# Lecture Notes: Designing a Minibinder Against a Family 25 Glycosyltransferase

The target is glycosyl transferase family 25 from Pseudomonadota; the sequence shown may be a single domain of it.

Target sequence: MGFSIYYTAKRDTPLTPIESQRIDAIAQSFDVIADIERYAHTGKGLNWESFTRYEASRLTGAGVFSGATALPDNKPFAMHKGARHWIGCLNRIHREVLADAKWSVQIEDDALLWDDKHGWHDNASSGLAALWLGCLLSSRFRLFTRSA

Starting binder design, the first running best: MKKYKIKILKRKVKFGGETFEAGSRAVLDENGEPVGFITPDDEIYVDIEGKSNKELIAITEFFKSKVKDLESKELAESYIEFLEAN

Computed backbone of the complex, before any changes:
């Protein structure tokens, strides 16, 4: 079972059609269909999955935008690269469409924090750091310090 | 552009709490100091102490160019991508 990034935005007013169209346009600009096809055809690259936006019937309460997208996991750092890609997408949606919403973004159980300058990010003990560290514990590539 | 040299270990060497068997390749900087090692099985060991991301990218590119093992190459490339992003 792989890792996913989960996102929810809540506010009191529903999305306008323009806002909904803008969200889809942003997601399309981060689309990975060509990468999926390349991997399926050649076995090269990461095992991406497409960005998921839940249908309105699946949204609950004050939710106006929600989804979950599986991270690629077929190579070292694949999950980190996938997380950065979808974080970039979610940063744009937050800034350009839903800056007034209450957001929750997390990788599995590890919540990301919002910073106006840097966007969604983790703290030192968060899931992105753990994903990176896990990839580097492979016996074929090791980091060390001469004085440790 | 920094240049690195390879010296093949004729005997077992202990360095930074690690042990490298004879036949390992020591990767040396311009001062002759090790920046890492490649085991006879193409496993990569990089000494990160005191090095900037830019330095580590250059070192890891060199390691990637010297190993034949595909997993080792892919791990080195993944580390470079991480360093470039952070």
């Amino acid at each position: 079972m792989g890792f996913s990034i989960y996102y929810t935005a809540k506010r009191d007013t529903p999305l306008t059609p323009i806002e909904s169209q803008r969200i889809d346009a942003i997601a399309q600009s981060f689309d990975v269909i060509a990468d999926i096809e390349r991997y399926a055809h050649t076995g090269k690259g990461l095992n991406w999955e497409s960005f998921t936006r839940y249908e309105a019937s699946r949204l609950t309460g004050a939710g106006v935008f929600s989804g979950a997208t599986a991270l690629p996991d077929n190579k070292p750092f694949a999950m980190h690269k996938g997380a950065r890609h979808w974080i970039g997408c979610l940063n744009r949606i937050h800034r350009e469409v839903l800056a007034d919403a209450k957001w929750s973004v997390q990788i599995e159980d590890d919540a990301l924090l919002w910073d106006d300058k840097h966007g969604w990010h983790d703290n030192a003990s968060s899931g992105l750091a753990a994903l990176w560290l896990g990839c580097l514990l492979s016996s074929r590539f090791r980091l060390f310090t001469r004085s440790a | 552009m920094k240049k690195y040299k390879i010296k093949i270990l004729k005997r077992k060497v202990k360095f930074g709490g690690e042990t490298f068997e004879a036949g390992s390749r020591a990767v040396l900087d311009e001062n002759g100091e090790p920046v890492g090692f490649i085991t006879p099985d193409d496993e990569i060991y990089v000494d990160i102490e005191g090095k900037s991301n830019k330095e580590l990218i250059a070192i890891t590119e060199f390691f990637k160019s010297k190993v034949k093992d595909l997993e080792s190459k892919e791990l080195a490339e993944s580390y470079i991508e991480f360093l470039e992003a952070n």

Every structure and every binding outcome in these notes was computed, not measured, so each effect on binding is a prediction.

## E33D + V46I + E49K

With E33D + V46I + E49K, the binder was predicted to bind the target less avidly, and the starting design stayed the running best. E49 sat in a loop, against the target's T145, R146 and S147, with side-chain hydrogen bonds to S147 and to the backbones of R146 and S147. V46, on strand 6, rested on the target's F141, while its backbone bonded with those of R142 and F144. E33, in a loop, had no steady contact. The new contacts could not be read reliably. K49 would have brought positive charge towards R146, also positive, which may have hurt, but the three swaps came together.

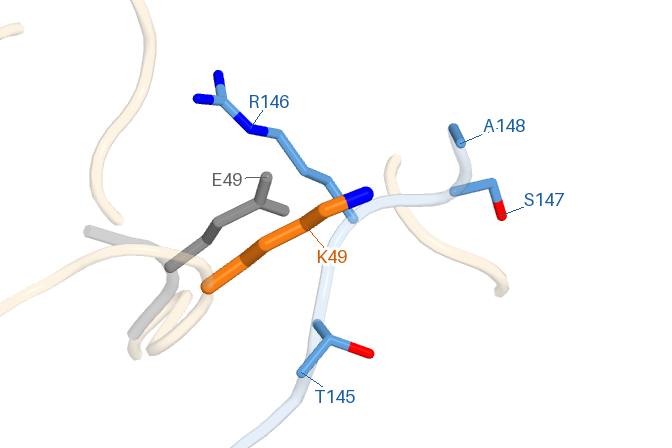
Close-up of E49K, with the old side chain gray, the new one orange and the target's T145, R146, S147 and A148 blue. Throughout, dashed lines are the polar contacts of just the one model drawn; the text follows the consensus of the predictions, so the two can differ.

## D47N + E49F

The binder was changed by D47N + E49F, and what followed for predicted binding was impairment. The running best did not change. D47, on strand 6, lay against the target's F144 and R146, and its side chain hydrogen-bonded to the backbone of R146. Its neighbour E49 held the loop contacts described above. The model gave no trustworthy placement for N47 or F49. Together the swaps removed two negative charges near the positive R146, a possible reason for the loss.

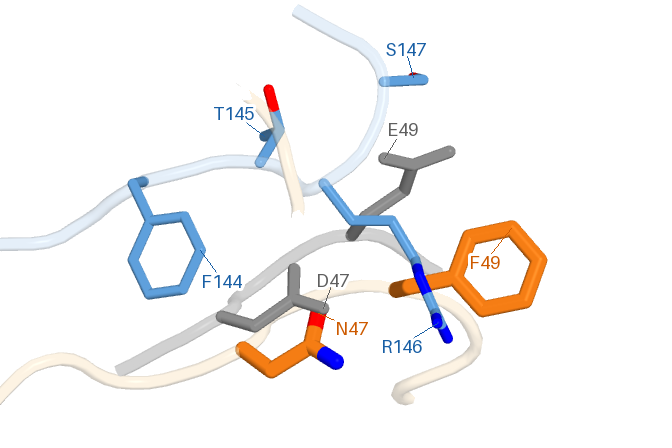
Close-up of E49F and D47N, the variant laid onto the earlier design's pose, with the target's F144, T145, R146 and S147.

## V46F + A76L + F82L

The way I see it, V46F + A76L + F82L was a predicted loss for binding, so the starting design was kept again. V46 and A76, the latter on helix 2, both rested on the target's F141. F82, further along helix 2, lay against H80 and W132. None of the three new side chains could be placed with confidence. Phenylalanine is much larger than valine, so crowding at position 46 may have contributed, though no single swap was isolated.

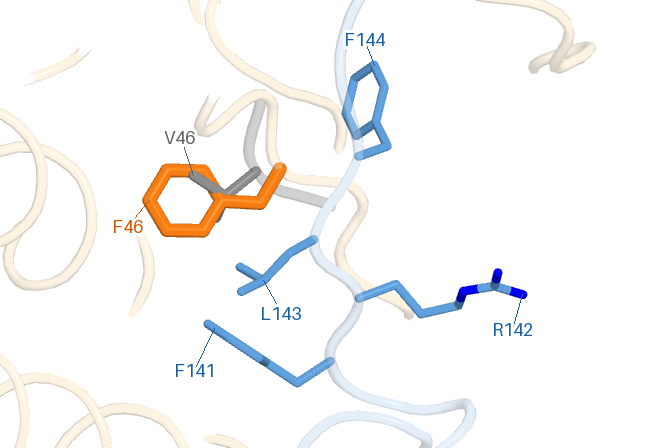
Close-up of V46F, the variant laid onto the earlier design's pose, with the target's F141, R142, L143 and F144.

## F15L + D41H + F82S

Given F15L + D41H + F82S, the variant was expected to surpass the running best in binding the target, and it became the new running best. L15, on strand 2, kept the old contacts with F144 and R146. H41, in a loop, kept its backbone hydrogen bond to R140. S82 still touched H80 but gave up W132. Elsewhere, binder F20 gained contact with F144 and G16 gained a backbone bond with R146, while E49 lost its contact with R146 and Y79 its contact with W132. This mixed ledger does not explain the gain, and credit cannot be divided among the swaps.

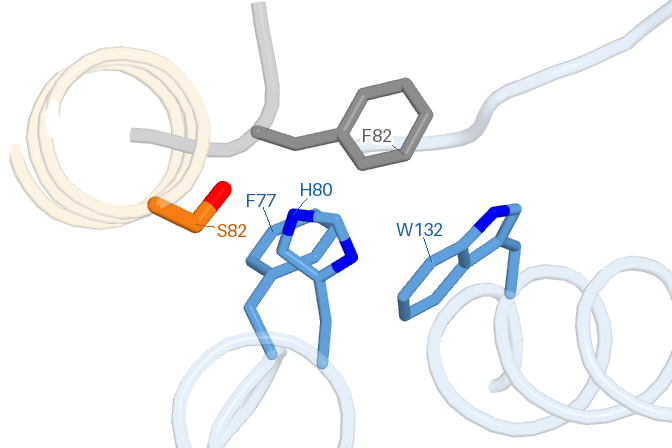
Close-up of F82S with the target's F77, H80 and W132.

## E18L + Y45W

With E18L + Y45W, the binder was predicted to bind the target about as before, and the running best was not replaced. Position 18, on strand 3, touched F144 both as glutamate and as leucine. Position 45, on strand 6, lay against R142 and F144 both as tyrosine and as tryptophan. One aromatic ring had replaced another at 45, which may be why those contacts survived.

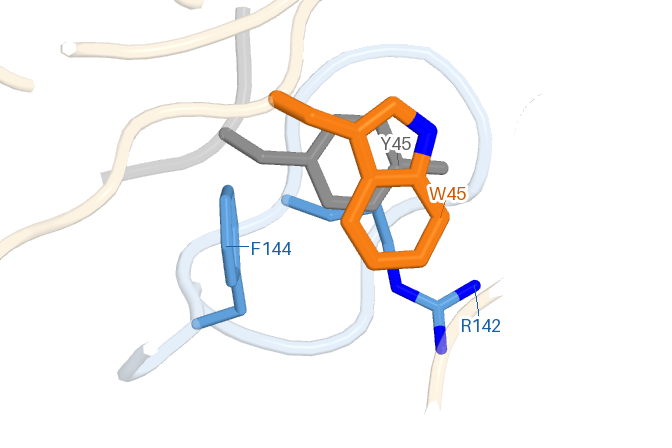
Close-up of Y45W with the target's R142 and F144.

## E43D + I48E + N86T

The binder was changed by E43D + I48E + N86T, and what followed for predicted binding was severe impairment. The running best stayed in place. E43, on strand 6, had formed a salt bridge with the target's R140. I48, in the following loop, lay against L143 and T145 and shared a backbone bond with F144. N86, at the binder's end, hydrogen-bonded to R84. The variant's contacts were too uncertain to interpret. Putting a charged glutamate where isoleucine had met L143 is one plausible cause among three swaps.

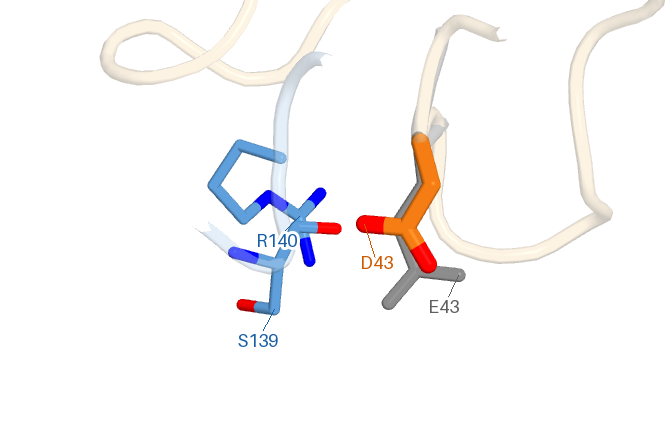
Close-up of E43D, the variant laid onto the earlier design's pose, with the target's S139 and R140.

## D47R + D69H + S82D

The way I see it, D47R + D69H + S82D was a large predicted loss for binding, and the running best stood. By now D47 also made a salt bridge with R146, alongside its hydrogen bond to that residue's backbone. D69, in the loop before helix 2, made a salt bridge with R140, and S82 touched H80. No dependable replacement contacts emerged. R47 would have set positive charge against positive R146, a likely contributor, although the other swaps could have mattered too.

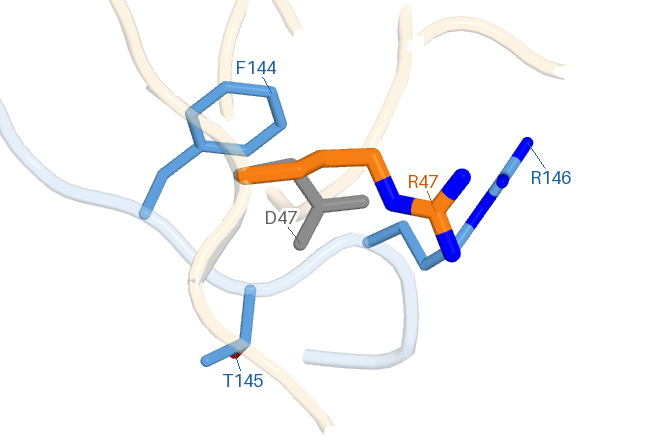
Close-up of D47R, the variant laid onto the earlier design's pose, with the target's F144, T145 and R146.

## D47E + D69E + L75I

Given D47E + D69E + L75I, the variant was expected to fall far short of the running best in binding the target, so it was set aside. D47 and D69 had their salt bridges with R146 and R140; L75, on helix 2, lay against P76, R140 and F141. How the new side chains met the target remained unclear. Both glutamates kept the negative charge but were longer than aspartate, so charge alone may not be enough at these positions.

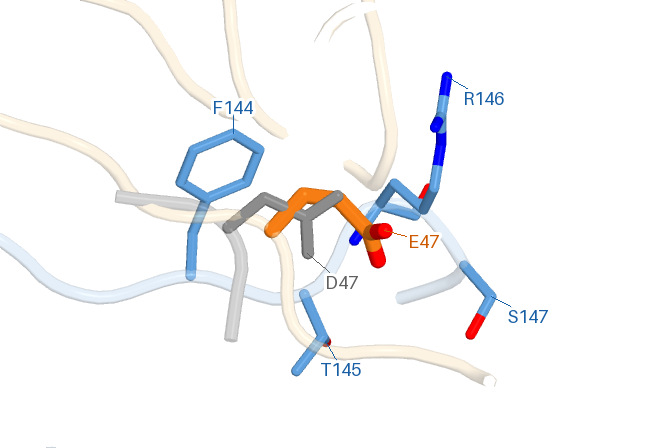
Close-up of D47E, the variant laid onto the earlier design's pose, with the target's F144, T145, R146 and S147.

## L15H + D47E + E71W

With L15H + D47E + E71W, the binder was predicted to bind the target far less avidly, and the running best carried on. L15 had rested on F144 and R146, D47 had engaged R146, and E71, on helix 2, had lain against R140. The modelled interface could not be trusted after the changes. Histidine is more polar than leucine and may have suited F144 less well, but the combination hides each swap's share.

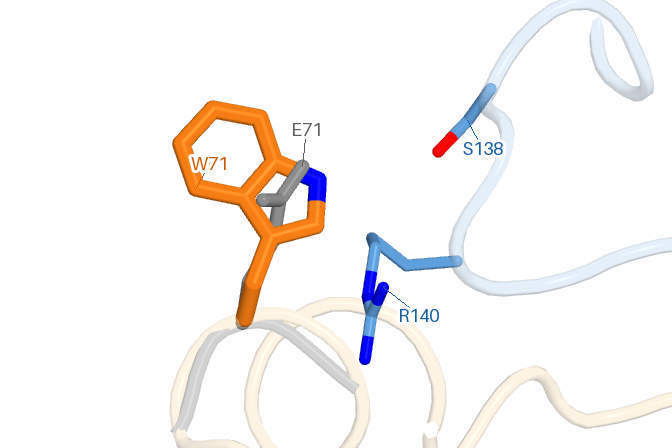
Close-up of E71W, the variant laid onto the earlier design's pose, with the target's S138 and R140.

## I44A + E71G + S82A

The binder was changed by I44A + E71G + S82A, and what followed for predicted binding was severe impairment. Nothing was carried forward. I44, on strand 6, rested on F141 while its backbone bonded with R140 and R142. E71 lay against R140 and S82 against H80. No clear set of contacts replaced these. Alanine offers less nonpolar surface to F141 than isoleucine does, which may have weakened this part of the interface.

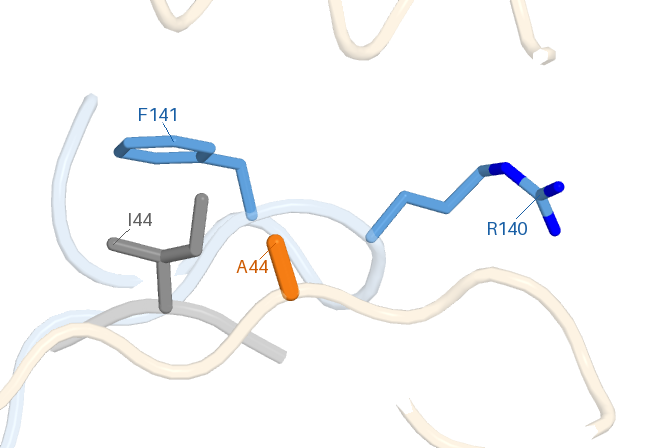
Close-up of I44A with the target's R140 and F141.

## E71Q + N86A

The way I see it, E71Q + N86A was close to a non-event for predicted binding, and the running best was retained. Q71 lay against R140 just as E71 had. A86 lost the old hydrogen bond and contact with R84, while E49 gained a backbone hydrogen bond to R146 and contact with it. Glutamine is about as long as glutamate but uncharged, so reach may matter more than charge at 71.

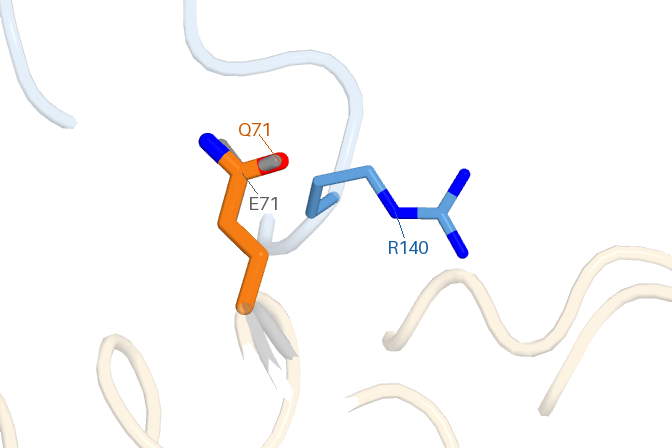
Close-up of E71Q, the old binder laid onto the new pose, with the target's R140.

## V46K + E81D

Given V46K + E81D, the variant was expected to fall far short of the running best in binding the target, which therefore did not change. V46 had rested on F141 and joined R142 and F144 through its backbone. E81, on helix 2, had only grazed K81. The variant's own contacts were not resolved convincingly. Lysine would have put a charge where a small nonpolar side chain had met an aromatic ring, a reasonable suspect for the loss.

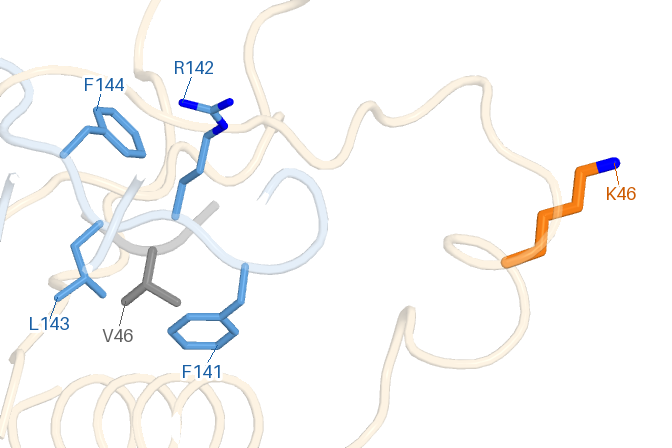
Close-up of V46K, the variant laid onto the earlier design's pose, with the target's F141, R142, L143 and F144.

## P34A + A76S + S78P

With P34A + A76S + S78P, the binder was predicted to bind the target far less avidly, and the running best was kept. P34, in a loop, made slight contact with R146. On helix 2, A76 rested on F141 and S78 just reached F77. The computed complex gave no firm picture of the new interface. Proline generally fits poorly inside a helix, so S78P may have disturbed helix 2, though the swap was not tested alone.

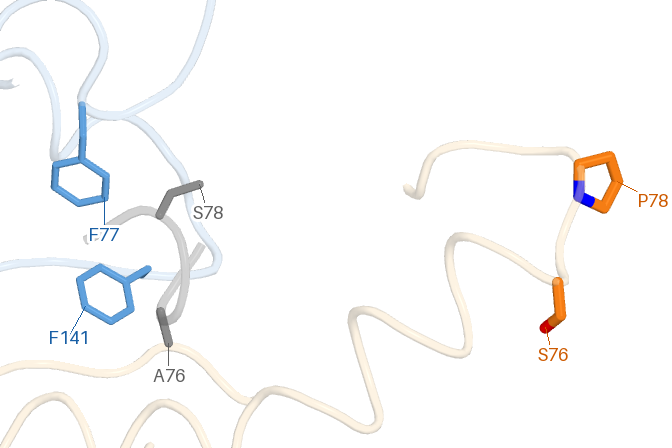
Close-up of S78P and A76S, the variant laid onto the earlier design's pose, with the target's F77 and F141.

## E49D + E71D

The binder was changed by E49D + E71D, and what followed for predicted binding was severe impairment. The running best remained. E49 had touched T145 and S147, with side-chain hydrogen bonds to S147 and to the backbones of R146 and S147; E71 had lain against R140. Neither aspartate could be placed securely. Both swaps kept the charge and shortened the side chain, so lost reach is a fair inference.

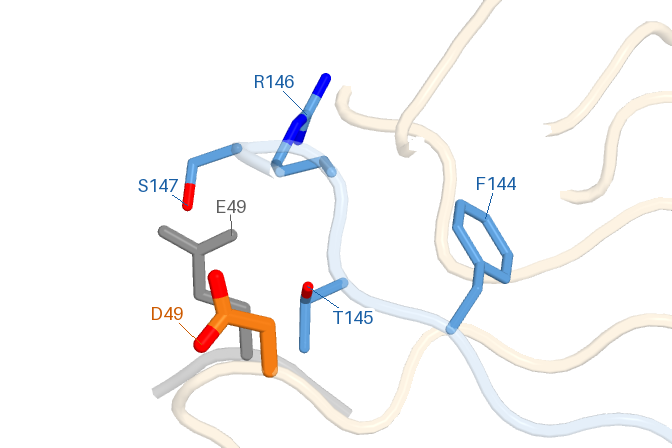
Close-up of E49D, the variant laid onto the earlier design's pose, with the target's F144, T145, R146 and S147.

## E81S + N86D

The way I see it, E81S + N86D was close to a non-event for predicted binding, and the running best stayed. S81 lost the faint contact with K81, and D86 lost both the hydrogen bond and the contact with R84. Neither new side chain settled on the target. These losses apparently cost little, which suggests that the original contacts contributed little.

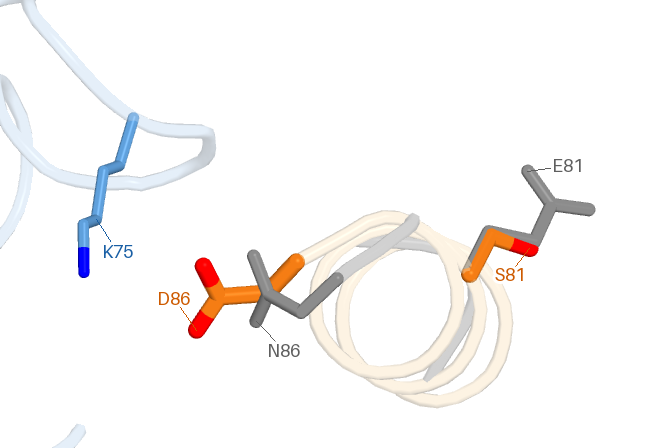
Close-up of N86D and E81S, the old binder laid onto the new pose, with the target's K75.

## L15R + E33K + Y79L

Given L15R + E33K + Y79L, the variant was expected to fall far short of the running best in binding the target, and it was dropped. L15 had touched F144 and R146, and E33 had made a salt bridge with R146. Y79, on helix 2, had lain against F77, F141 and L143. Their replacements had no reliable modelled positions. Two new positive charges near R146 may have caused repulsion, but Y79L also removed an aromatic ring.

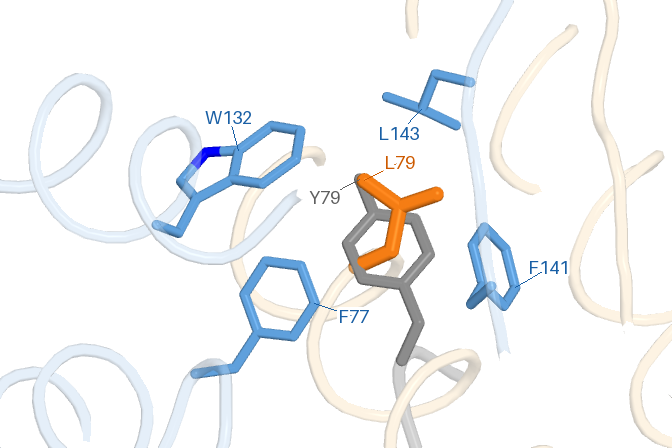
Close-up of Y79L with the target's F77, W132, F141 and L143.

## E18L + D47N + E49F

With E18L + D47N + E49F, the binder was predicted to bind the target more avidly, and this variant became the new running best. L18 stayed on F144. N47 lost the salt bridge with R146 but kept F144 and the hydrogen bond to R146's backbone. F49 exchanged its hydrogen bonds for contact with H118, H121, R146 and S147. I48 gained H80 but lost T145; K51 and N53 gained hydrogen bonds to R84; G16 lost its bond with R146, and L75 its contact with P76. The aromatic F49 may have suited the two histidines. D47N + E49F had failed on the starting design, so the surrounding sequence seems to matter.

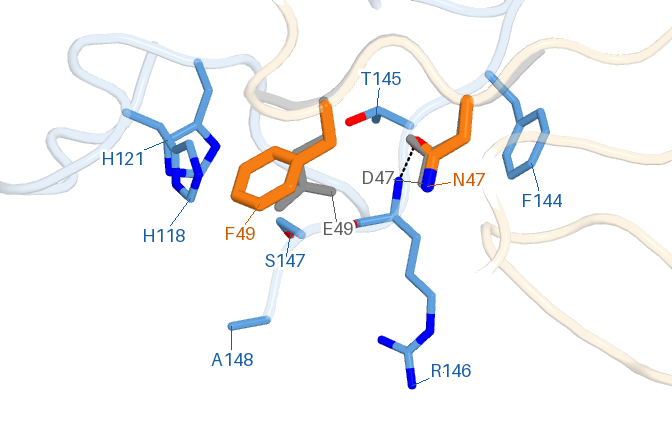
Close-up of E49F and D47N, the old binder laid onto the new pose, with the target's H118, H121, F144, T145, R146, S147 and A148.

## F37Y + E43Y + E71D

The binder was changed by F37Y + E43Y + E71D, and what followed for predicted binding was severe impairment, leaving the running best as it was. F37, on strand 5, had rested on F144. E43 had lain against R140, as had E71, which also hydrogen-bonded to S138. The new contacts could not be established. E43Y removed a negative charge beside positive R140, one possible reason among three swaps.

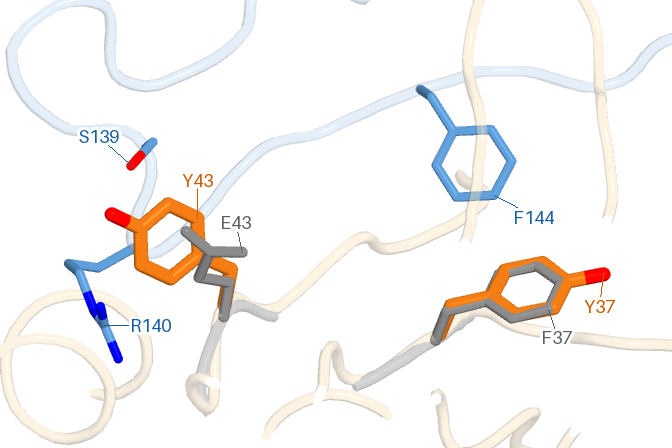
Close-up of E43Y and F37Y, the variant laid onto the earlier design's pose, with the target's S139, R140 and F144.

## N53D + N86Y

The way I see it, N53D + N86Y was a large predicted gain for binding, and it became the new running best. At the start of helix 1, N53 had hydrogen-bonded to R84; D53 made salt bridges with K81 and R84. N86 had offered only a backbone hydrogen bond to R38. Y86 kept that bond, added backbone bonds with L46 and W48, and lay against D35, W48, K81 and H85. Added negative charge at 53 and a large aromatic side chain at 86 both fit the gain, but their shares were not separated.

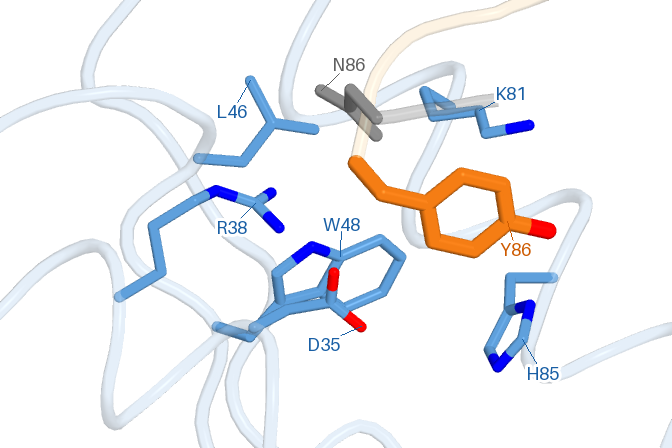
Close-up of N86Y with the target's D35, R38, L46, W48, K81 and H85.

The overall best was this last design, predicted to bind far better than the starting one.

Final design: MKKYKIKILKRKVKLGGLTFEAGSRAVLDENGEPVGFITPHDEIYVNIFGKSDKELIAITEFFKSKVKDLESKELAESYIESLEAY

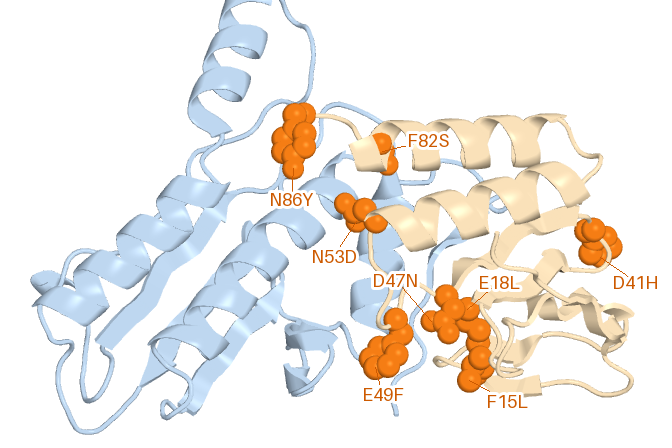
The whole final complex, with the target pale blue, the binder pale orange and the side chains that differ from the start shown as orange spheres.

## What this target wants from a binder

The predictions favor a nonpolar and aromatic core around the target's F141 and F144. Binder positions 15, 18, 37, 44, 45, 46, 75, 76 and 79 supplied it. Leucine served at 15 and 18, tyrosine or tryptophan at 45, and the original residues at the others. Polar or charged replacements at 15, 46 and 48 appeared only in losing combinations, as did larger side chains at 46.

Around R140 and R146, the predictions favor keeping E33, E43 and D69, whose negative charges faced positive partners. At 71, glutamate or glutamine held up, while aspartate, glycine and tryptophan came with losses. Position 47 tolerated asparagine in the later background; arginine and the longer glutamate never appeared in a winner. F49 was likewise favored only in that later background.

The largest predicted gain came at the edge formed by K81, R84, H85 and W48, with aspartate at 53 and tyrosine at 86. Alanine or aspartate at 86 made little difference, so a broad aromatic side chain looks like the better choice there. The main things to avoid are positive charge near R146, charge against the aromatic core and proline within helix 2. Since most swaps were tested together, these are leanings to test one at a time.